Fitting a minibinder to a Lon protease

A protein surface that mixes greasy patches with charged side chains asks two things of a binder: cover the hydrophobic parts, and offer partners to the polar groups that lose their water in the process. This site on the ATP-dependent Lon protease of Bifidobacterium parmae posed that problem to a 71-residue minibinder, built from two helices joined by a loop.

The target sequence, which may be a single domain of the protein: MNPIERAAAAAKPDHLEFAEGRAGVTYNRLFGPYVAGASRITVKDPYIRKTHQIRNFVEFLETVFTYTDRADEVHVHLIIASDAEAMDRQLEDFKQVQNMFGQLGIVFTYEFSDTGHDRSIVADTGWRVILGRGLDIYQYYDGNRLNPQVRLQKLRKVKEFEVTYVKKDEAD

The starting binder: MTPEERAAIVAEIRDLFREIYRSLNNEEFDLEAAEDTSPEARRERARRILAADQTYEQILELIEELIEANQ

Backbone model:
């Protein structure tokens, strides 16, 4: 069984709660098994506009890259709320993200929608990950480049949050 | 840059990301013991963090190489 198949085999329906200040909670741990081998992923998170939130999304794409090894492209579509004040910088950052990950075979697209308030990740693996806090799960950490928390999720502490894993075919 | 050379760099980037994850997962780096303040534990954590940081810098350099090849 190759590493992607092994990761996917670990996915199961579950509900997890993480206490305030817990460390060792990474996107690889939370999402890896559920996106393993996906070709299409839709992310709903209304608030991907601040610098750290965009960094979180980049880190999510790194997880997707790590857990997918496809000859063809992997498509990741982001649905976010509109915010006119943030939009210019947000669009410029998204263009850079598209260029970076396009080099790696990940096609990032996005749309603005003000009608959805849920926070979820849905993969064509059949998994739906329901997020109580979206991707913005980490407590403040100093943005100084000498701070290893800037680069290493495992060293960050989380805010209190919960996550629920549902197999879509079973939920029907 | 040839398609083969690009694919090799992308594969290298993937392996380097997996190396960072393996180095810092719970089995190799016990974060519950991270509150261990002994000098030995602090040195080991620092060594692992520095190694992961160096690997991440290498990833960034490879991505920049891919971007420059498209210019």

All structures and binding outcomes here were predicted by computer, and none was measured. Each mutant was made from the incumbent, the best design up to that point.

The first mutant was Arg14Tyr/Phe17Val/Glu57Asp/Leu66Met. On the binder's first helix, Arg14 lay against target Phe65, paired with Asp69 and hydrogen-bonded to the Thr68 backbone, while Phe17 covered target Glu62 and Phe65. On the second helix, Glu57 paired with target Arg145 and Arg151, and Leu66 touched target Gln103. Predicted affinity went sharply down, and the starting design stayed. The mutant could not be placed reliably on the target. Disturbing two residues around target Phe65 was a plausible cause, though no mutation was isolated.

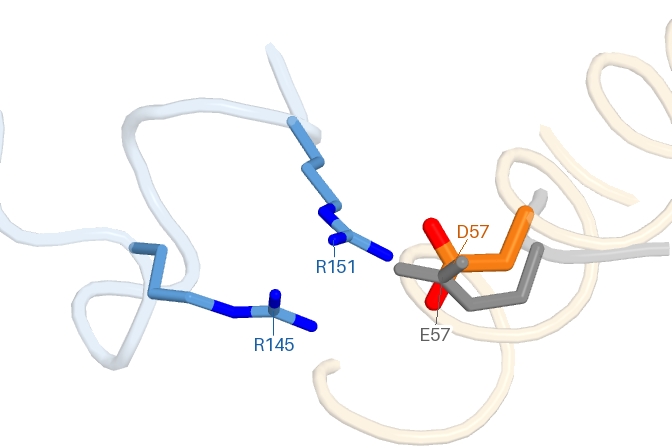
Glu57Asp, overlaid on the incumbent's pose near target Arg145 and Arg151, with the old side chain gray, the new one orange and target residues blue. Throughout, dashed lines are the polar contacts of just the one model drawn; the text follows the consensus of the predictions, so the two can differ.

Arg18Lys/Ala52Asn changed a first-helix arginine that hydrogen-bonded to the backbone of target Thr66 and a second-helix alanine that rested on target Leu152. The change hurt predicted binding and was dropped. No dependable pose emerged, but a polar amide may have been a poor neighbor for that leucine.

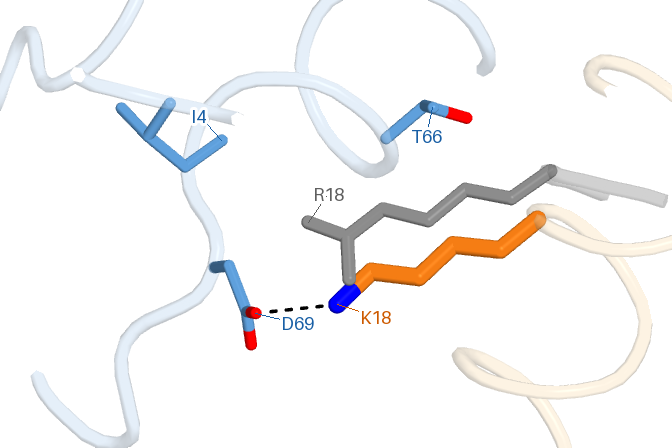
Arg18Lys beside target Ile4, Thr66 and Asp69.

Arg14Thr/Asn25Ala/Asn26Asp/Asp53Tyr replaced the binder's salt-bridge partners for target Asp69 (Arg14) and Arg151 (Asp53, on the second helix). Binder Asn25 had only grazed target Lys154, and Asn26, in the loop, had no lasting contact. The combination was modelled as strongly unfavorable and set aside. With no trustworthy structure, the loss of the charge pairs was only a likely explanation.

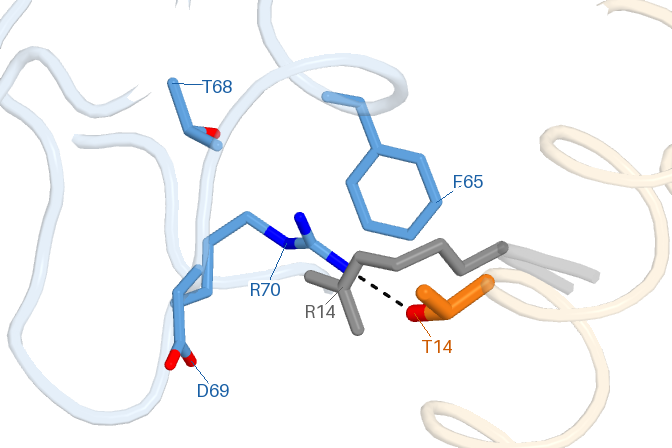
Arg14Thr with target Phe65, Thr68, Asp69 and Arg70.

Tyr21Asp/Ile49Val altered a first-helix tyrosine lying against target Asn28 and a second-helix isoleucine touching target Pro148, Leu152 and Leu155. The predicted outcome was a large gain of affinity, and this mutant became the incumbent. Asp21 hydrogen-bonded to target Asn28 and Tyr67, while Val49 kept only the Leu155 contact. Binder Arg14 also gained a hydrogen bond to the backbone of target Phe65, and binder Phe17 reached target Thr66. A compact carboxylate probably suited the polar patch better than a bulky ring, although the valine may have contributed.

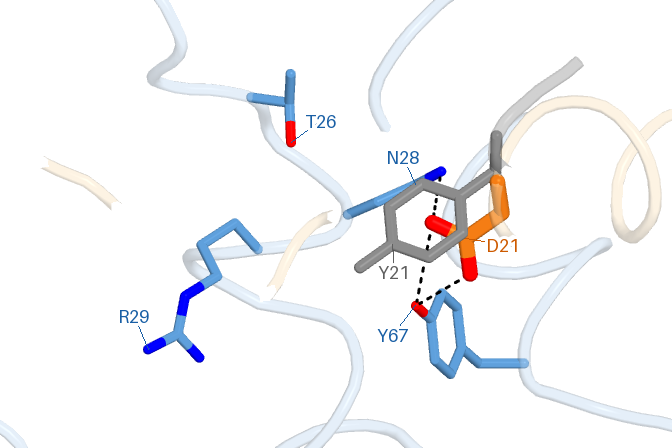
Tyr21Asp among target Thr26, Asn28, Arg29 and Tyr67.

Next came Arg18Phe/Asn26Gly. Arg18 was now hydrogen-bonding to the target backbone at Thr66 and Thr68, and Asn26 used its own backbone to hold target Arg29. Introducing the pair raised predicted affinity, and both mutations were carried forward. Phe18 settled against target Pro3, Ile4, Thr66 and Tyr67, and Gly26 kept the backbone bond. Target Arg29 gained a salt bridge with binder Asp21 and a bond to the backbone of binder Glu28, while binder Asn25 bonded to target Lys154. The ring may have covered a hydrophobic patch while the glycine let the loop fit more easily.

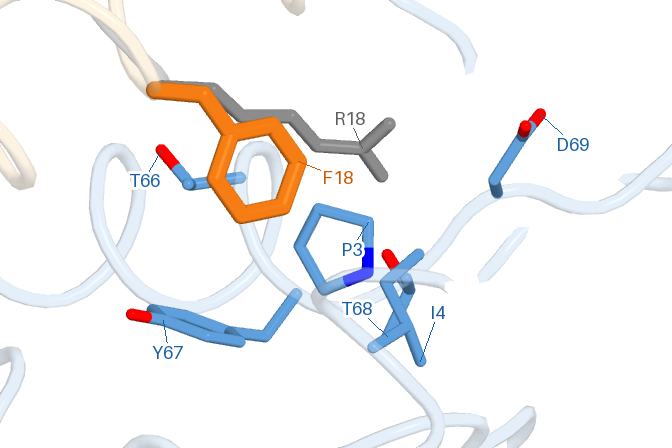
Arg18Phe with target Pro3, Ile4, Thr66 and Tyr67.

In Arg6Tyr/Leu24His/Glu27Asp/Glu57Gln, the binder's Arg6 had hydrogen-bonded to target Gln103, and Leu24, late in the first helix, had held target Lys154 through packing and a backbone bond. Loop residue Glu27 had only skimmed the target, and Glu57 had paired with target Arg151. Computed affinity went far down, so the incumbent stood. Tyr6 bonded to the Gln103 backbone, but His24 had no stable contact, and Asp27 and Gln57 made only glancing ones. Binder Asn25 and Gly26 also lost contacts, suggesting that the entrance to the loop had come loose.

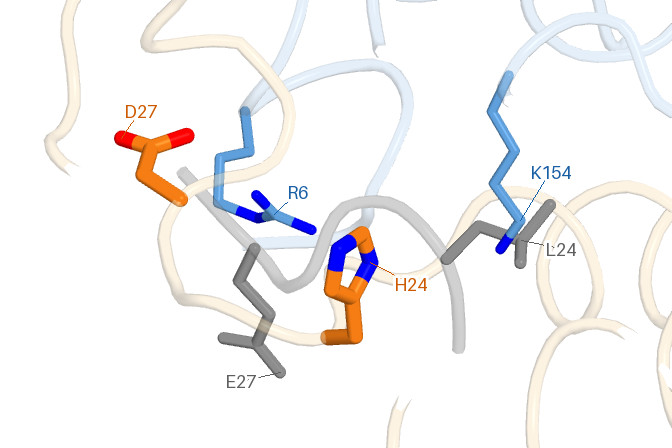
Leu24His and Glu27Asp near target Arg6 and Lys154, with the old binder overlaid on the new pose.

Ile13Phe/Glu27Gln/Tyr56Asp/Asn70Leu changed Ile13, which sat on target Phe65, and Tyr56, which hydrogen-bonded to target Glu62 and leaned on Arg151. Binder Glu27 and Asn70 were peripheral. The change badly hurt predicted binding and was discarded. No credible pose remained. A larger residue may have crowded Phe65, or the new aspartate may have repelled Glu62.

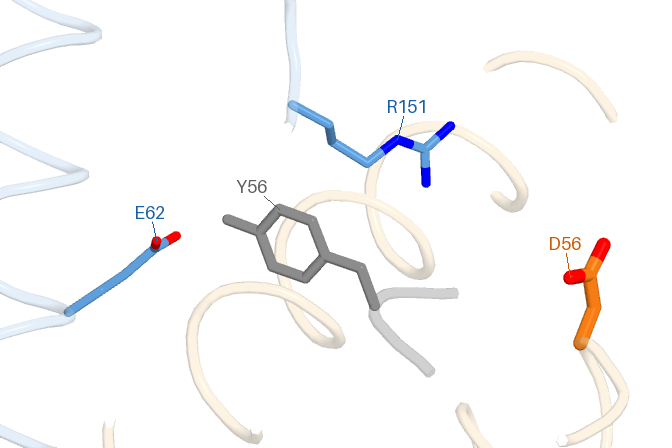
Tyr56Asp overlaid on the incumbent's pose beside target Glu62 and Arg151.

Ile13Pro/Ala52Ile replaced that same first-helix isoleucine and an alanine now just brushing target Leu152. The pair was predicted to be highly unfavorable and was not kept. Its placement was uncertain, but proline lacks the backbone NH that a helix needs, so it could have distorted the segment facing target Phe65.

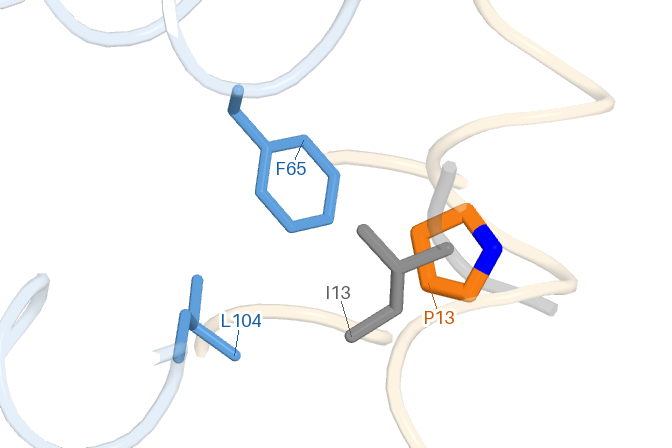
Ile13Pro with target Phe65 and Leu104.

Phe29Ala/Tyr56Lys changed the tyrosine beside target Glu62 and Arg151, along with a loop phenylalanine nestled among target Ala7, Ala10, Arg29, Pro33 and Tyr67. The predicted outcome was a loss of affinity, leaving the incumbent in place. Lys56 formed a salt bridge with Glu62 and bonded to the Arg151 backbone. Ala29, however, hardly reached the target, and binder Asp21, Asn25 and Gly26 lost contacts with target Arg29. The ring had probably been anchoring its neighbors.

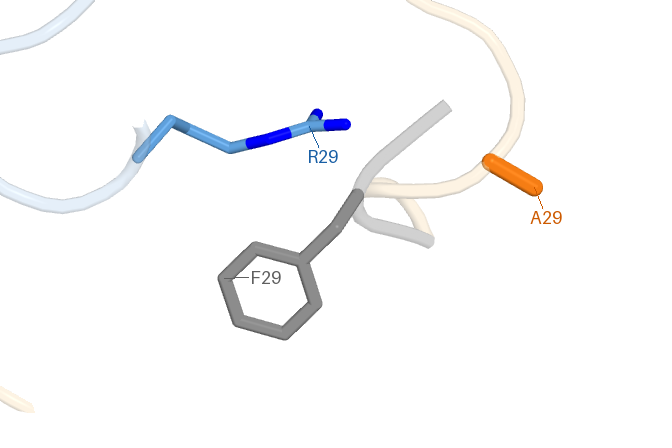
Phe29Ala near target Arg29, with the old binder overlaid on the new pose.

Arg14Pro/Glu57Gln replaced the arginine spanning target Phe65 to Asp69 and the glutamate paired with target Arg151. Introducing them greatly lowered modelled affinity, and neither was retained. Pro14 touched only Phe65, Gln57 scarcely met Arg151, and binder Val10 and Phe18 lost some packing. Proline was the stronger suspect, since it removed the arginine's polar bonds and probably strained the helix too.

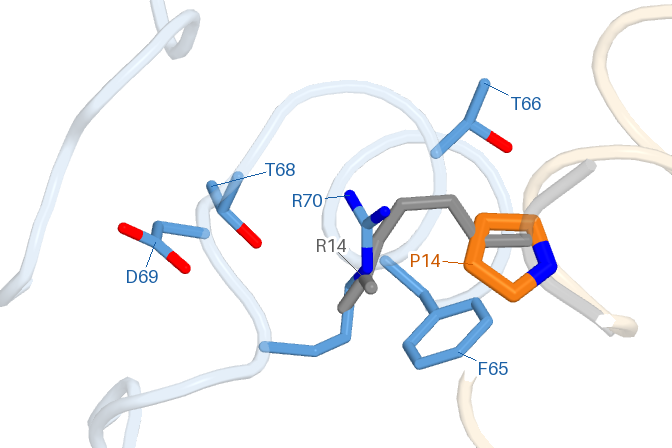
Arg14Pro with target Phe65, Thr66, Thr68 and Asp69.

Tyr56Trp/Ile67Leu exchanged the tyrosine bonded to target Glu62 and an isoleucine, late in the second helix, that rested on target Gln103. Predicted affinity was about flat, and the incumbent stayed. Trp56 still leaned on target Arg151 but made no bond to Glu62, Leu67 made only light contact, and binder Glu57 lost its salt bridge. Either those interactions mattered little or the larger ring made up for them.

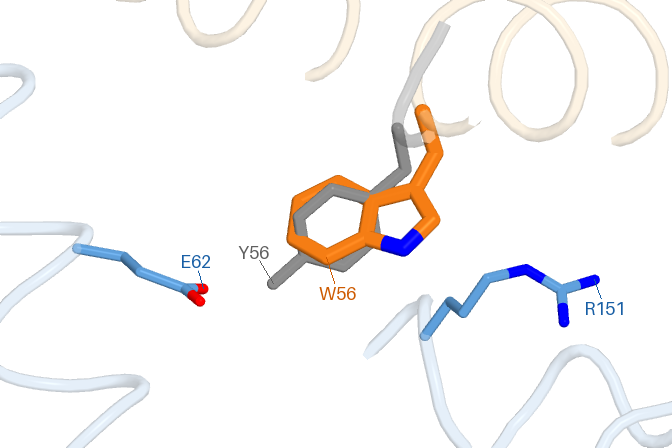
Tyr56Trp beside target Glu62 and Arg151.

Thr37Gln/Tyr56Lys/Glu57Asp/Leu60Asp centered on target Arg151, which Tyr56 lay against, Glu57 paired with and Leu60 grazed. Thr37, in the loop, had no regular partner. The change helped predicted binding and gave a new incumbent. Asp57 and Asp60 joined binder Asp53 in salt bridges to Arg151, while Lys56 paired with target Glu62 and lay along Arg151 and Leu152. Gln37 remained free, and binder Glu35 picked up target Lys154. Better charge matching along the second helix was the likely reason, though the credit belonged to the set.

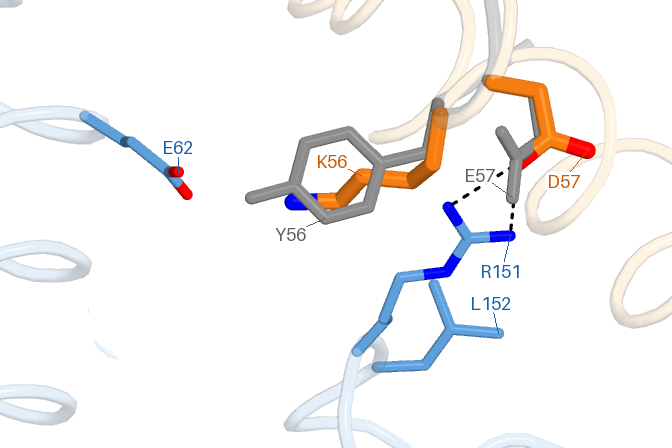
Tyr56Lys and Glu57Asp with target Glu62, Arg151 and Leu152.

Phe29Ala/Ile67Val shortened the loop phenylalanine, still seated by target Pro33 and Tyr67, and an isoleucine that now only skimmed target Asn99 and Gln103. The pair was computed to be unfavorable and was dropped. Val67 behaved much like its predecessor, but Ala29 made no steady contact, and the network around target Arg29 frayed again. Seeing the same damage in two backgrounds strengthened the case for the ring as an anchor.

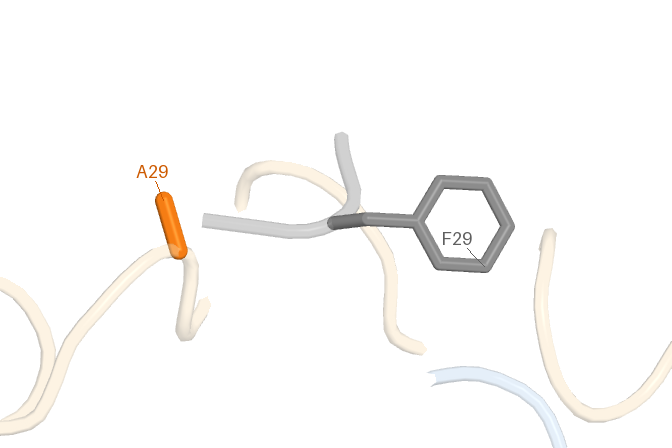
Phe29Ala, with the old binder overlaid on the new pose and no target residue close enough to draw.

Arg14Tyr/Asp53Leu put uncharged residues in place of the partners of target Asp69 and Arg151. The predicted outcome was a large loss of affinity, and the incumbent held. Tyr14 lay against target Phe65, Thr66 and Arg70, and Leu53 against target Pro148, Arg151 and Leu152. The binder shifted, gaining some contacts elsewhere while its Phe17 and Phe18 lost packing. Hydrophobic contact apparently could not replace the salt bridges and hydrogen bonds.

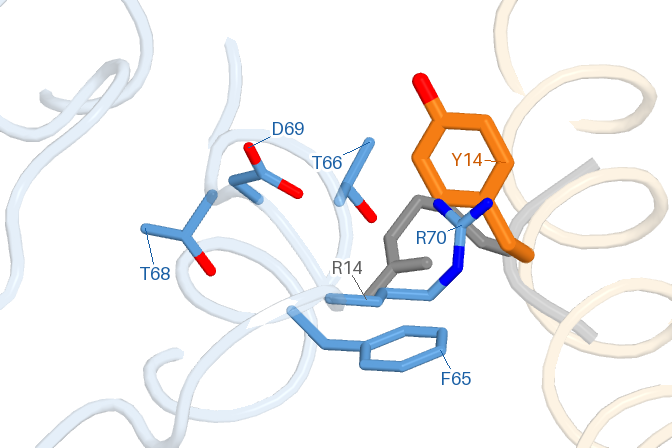
Arg14Tyr with target Phe65, Thr66, Asp69 and Arg70.

Leu31Gln/Leu66Glu made two leucines polar. In the loop, Leu31 had rested on the target's Phe18 and Arg29, with a backbone bond to its Arg22, while Leu66 had covered target Gln103. Introducing the pair sharply lowered expected affinity, so it was rejected. No reliable pose was available to explain this, although lost nonpolar packing at either position was plausible.

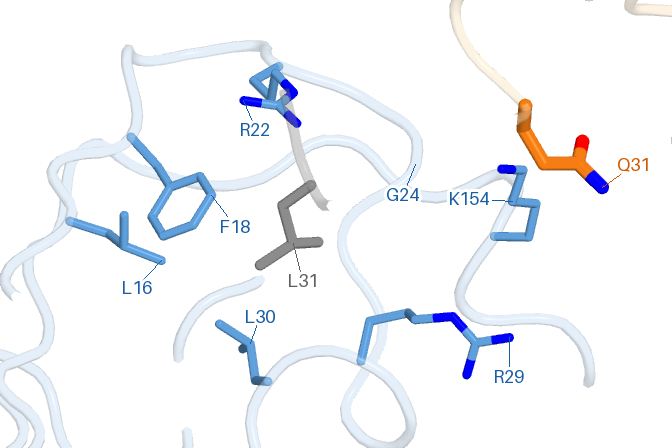
Leu31Gln overlaid on the incumbent's pose near target Phe18, Arg22 and Arg29.

Asp21Tyr/Val49Tyr/Asp53Glu/Leu66Asn changed the aspartate linking target Asn28, Arg29 and Tyr67, plus the residues facing target Leu155, Arg151 and Gln103, respectively. Predicted affinity went steeply down, and the incumbent remained. The mutant had no convincing placement. Restoring Tyr21 presumably dismantled the aspartate's polar network, but a bulky Tyr49 or the other mutations could also have been responsible.

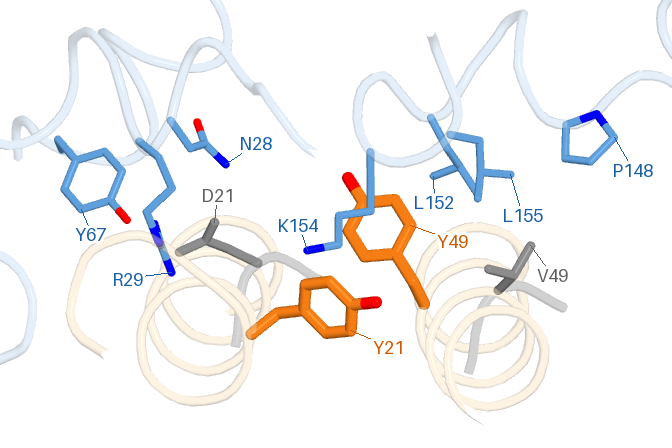
Asp21Tyr and Val49Tyr overlaid on the incumbent's pose, with target Asn28, Arg29, Tyr67, Leu152 and Leu155.

The best design overall carried Arg18Phe/Tyr21Asp/Asn26Gly/Thr37Gln/Ile49Val/Tyr56Lys/Glu57Asp/Leu60Asp. Its interface was confidently modelled, and its predicted binding was far better than that of the starting design.

Its sequence: MTPEERAAIVAEIRDLFFEIDRSLNGEEFDLEAAEDQSPEARRERARRVLAADQTKDQIDELIEELIEANQ

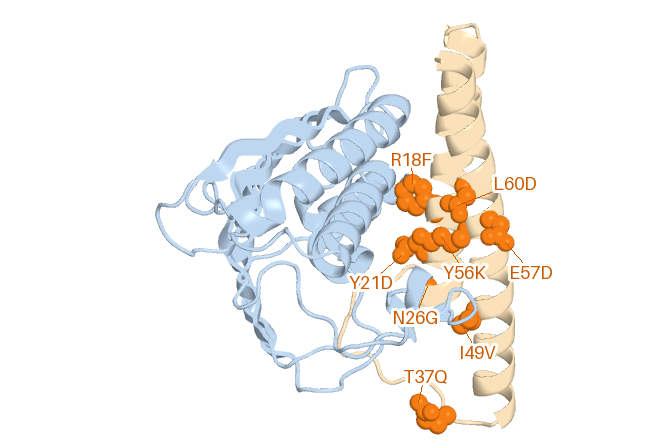
The whole final complex, with the target pale blue, the binder pale orange and side chains that differ from the start as orange spheres.

On the binder's first helix, the predictions favored hydrophobic Val10, Ile13 and Phe17 around target Phe65, with Arg14 reaching target Asp69 and the nearby backbone. They also favored an aromatic ring at position 18, against target Pro3 and Ile4, and a small acid at 21, among target Asn28, Arg29 and Tyr67. Around the loop, the preferred designs kept Leu24 on target Lys154, a flexible Gly26, and nonpolar Phe29 and Leu31 beside target Arg29. On the second helix, they set acids at 53, 57 and 60 around target Arg151 and a lysine at 56 opposite target Glu62, with nonpolar residues at 49, 52 and 66.

Because the mutations always came in groups, each of these preferences remained an inference. Within that limit, the predictions favored avoiding proline in the first helix, any of the tested replacements for Arg14, removal of the Phe29 ring or the charge at 53, a bulky residue at 21, and polar substitutes for the leucines at 24, 31 and 66.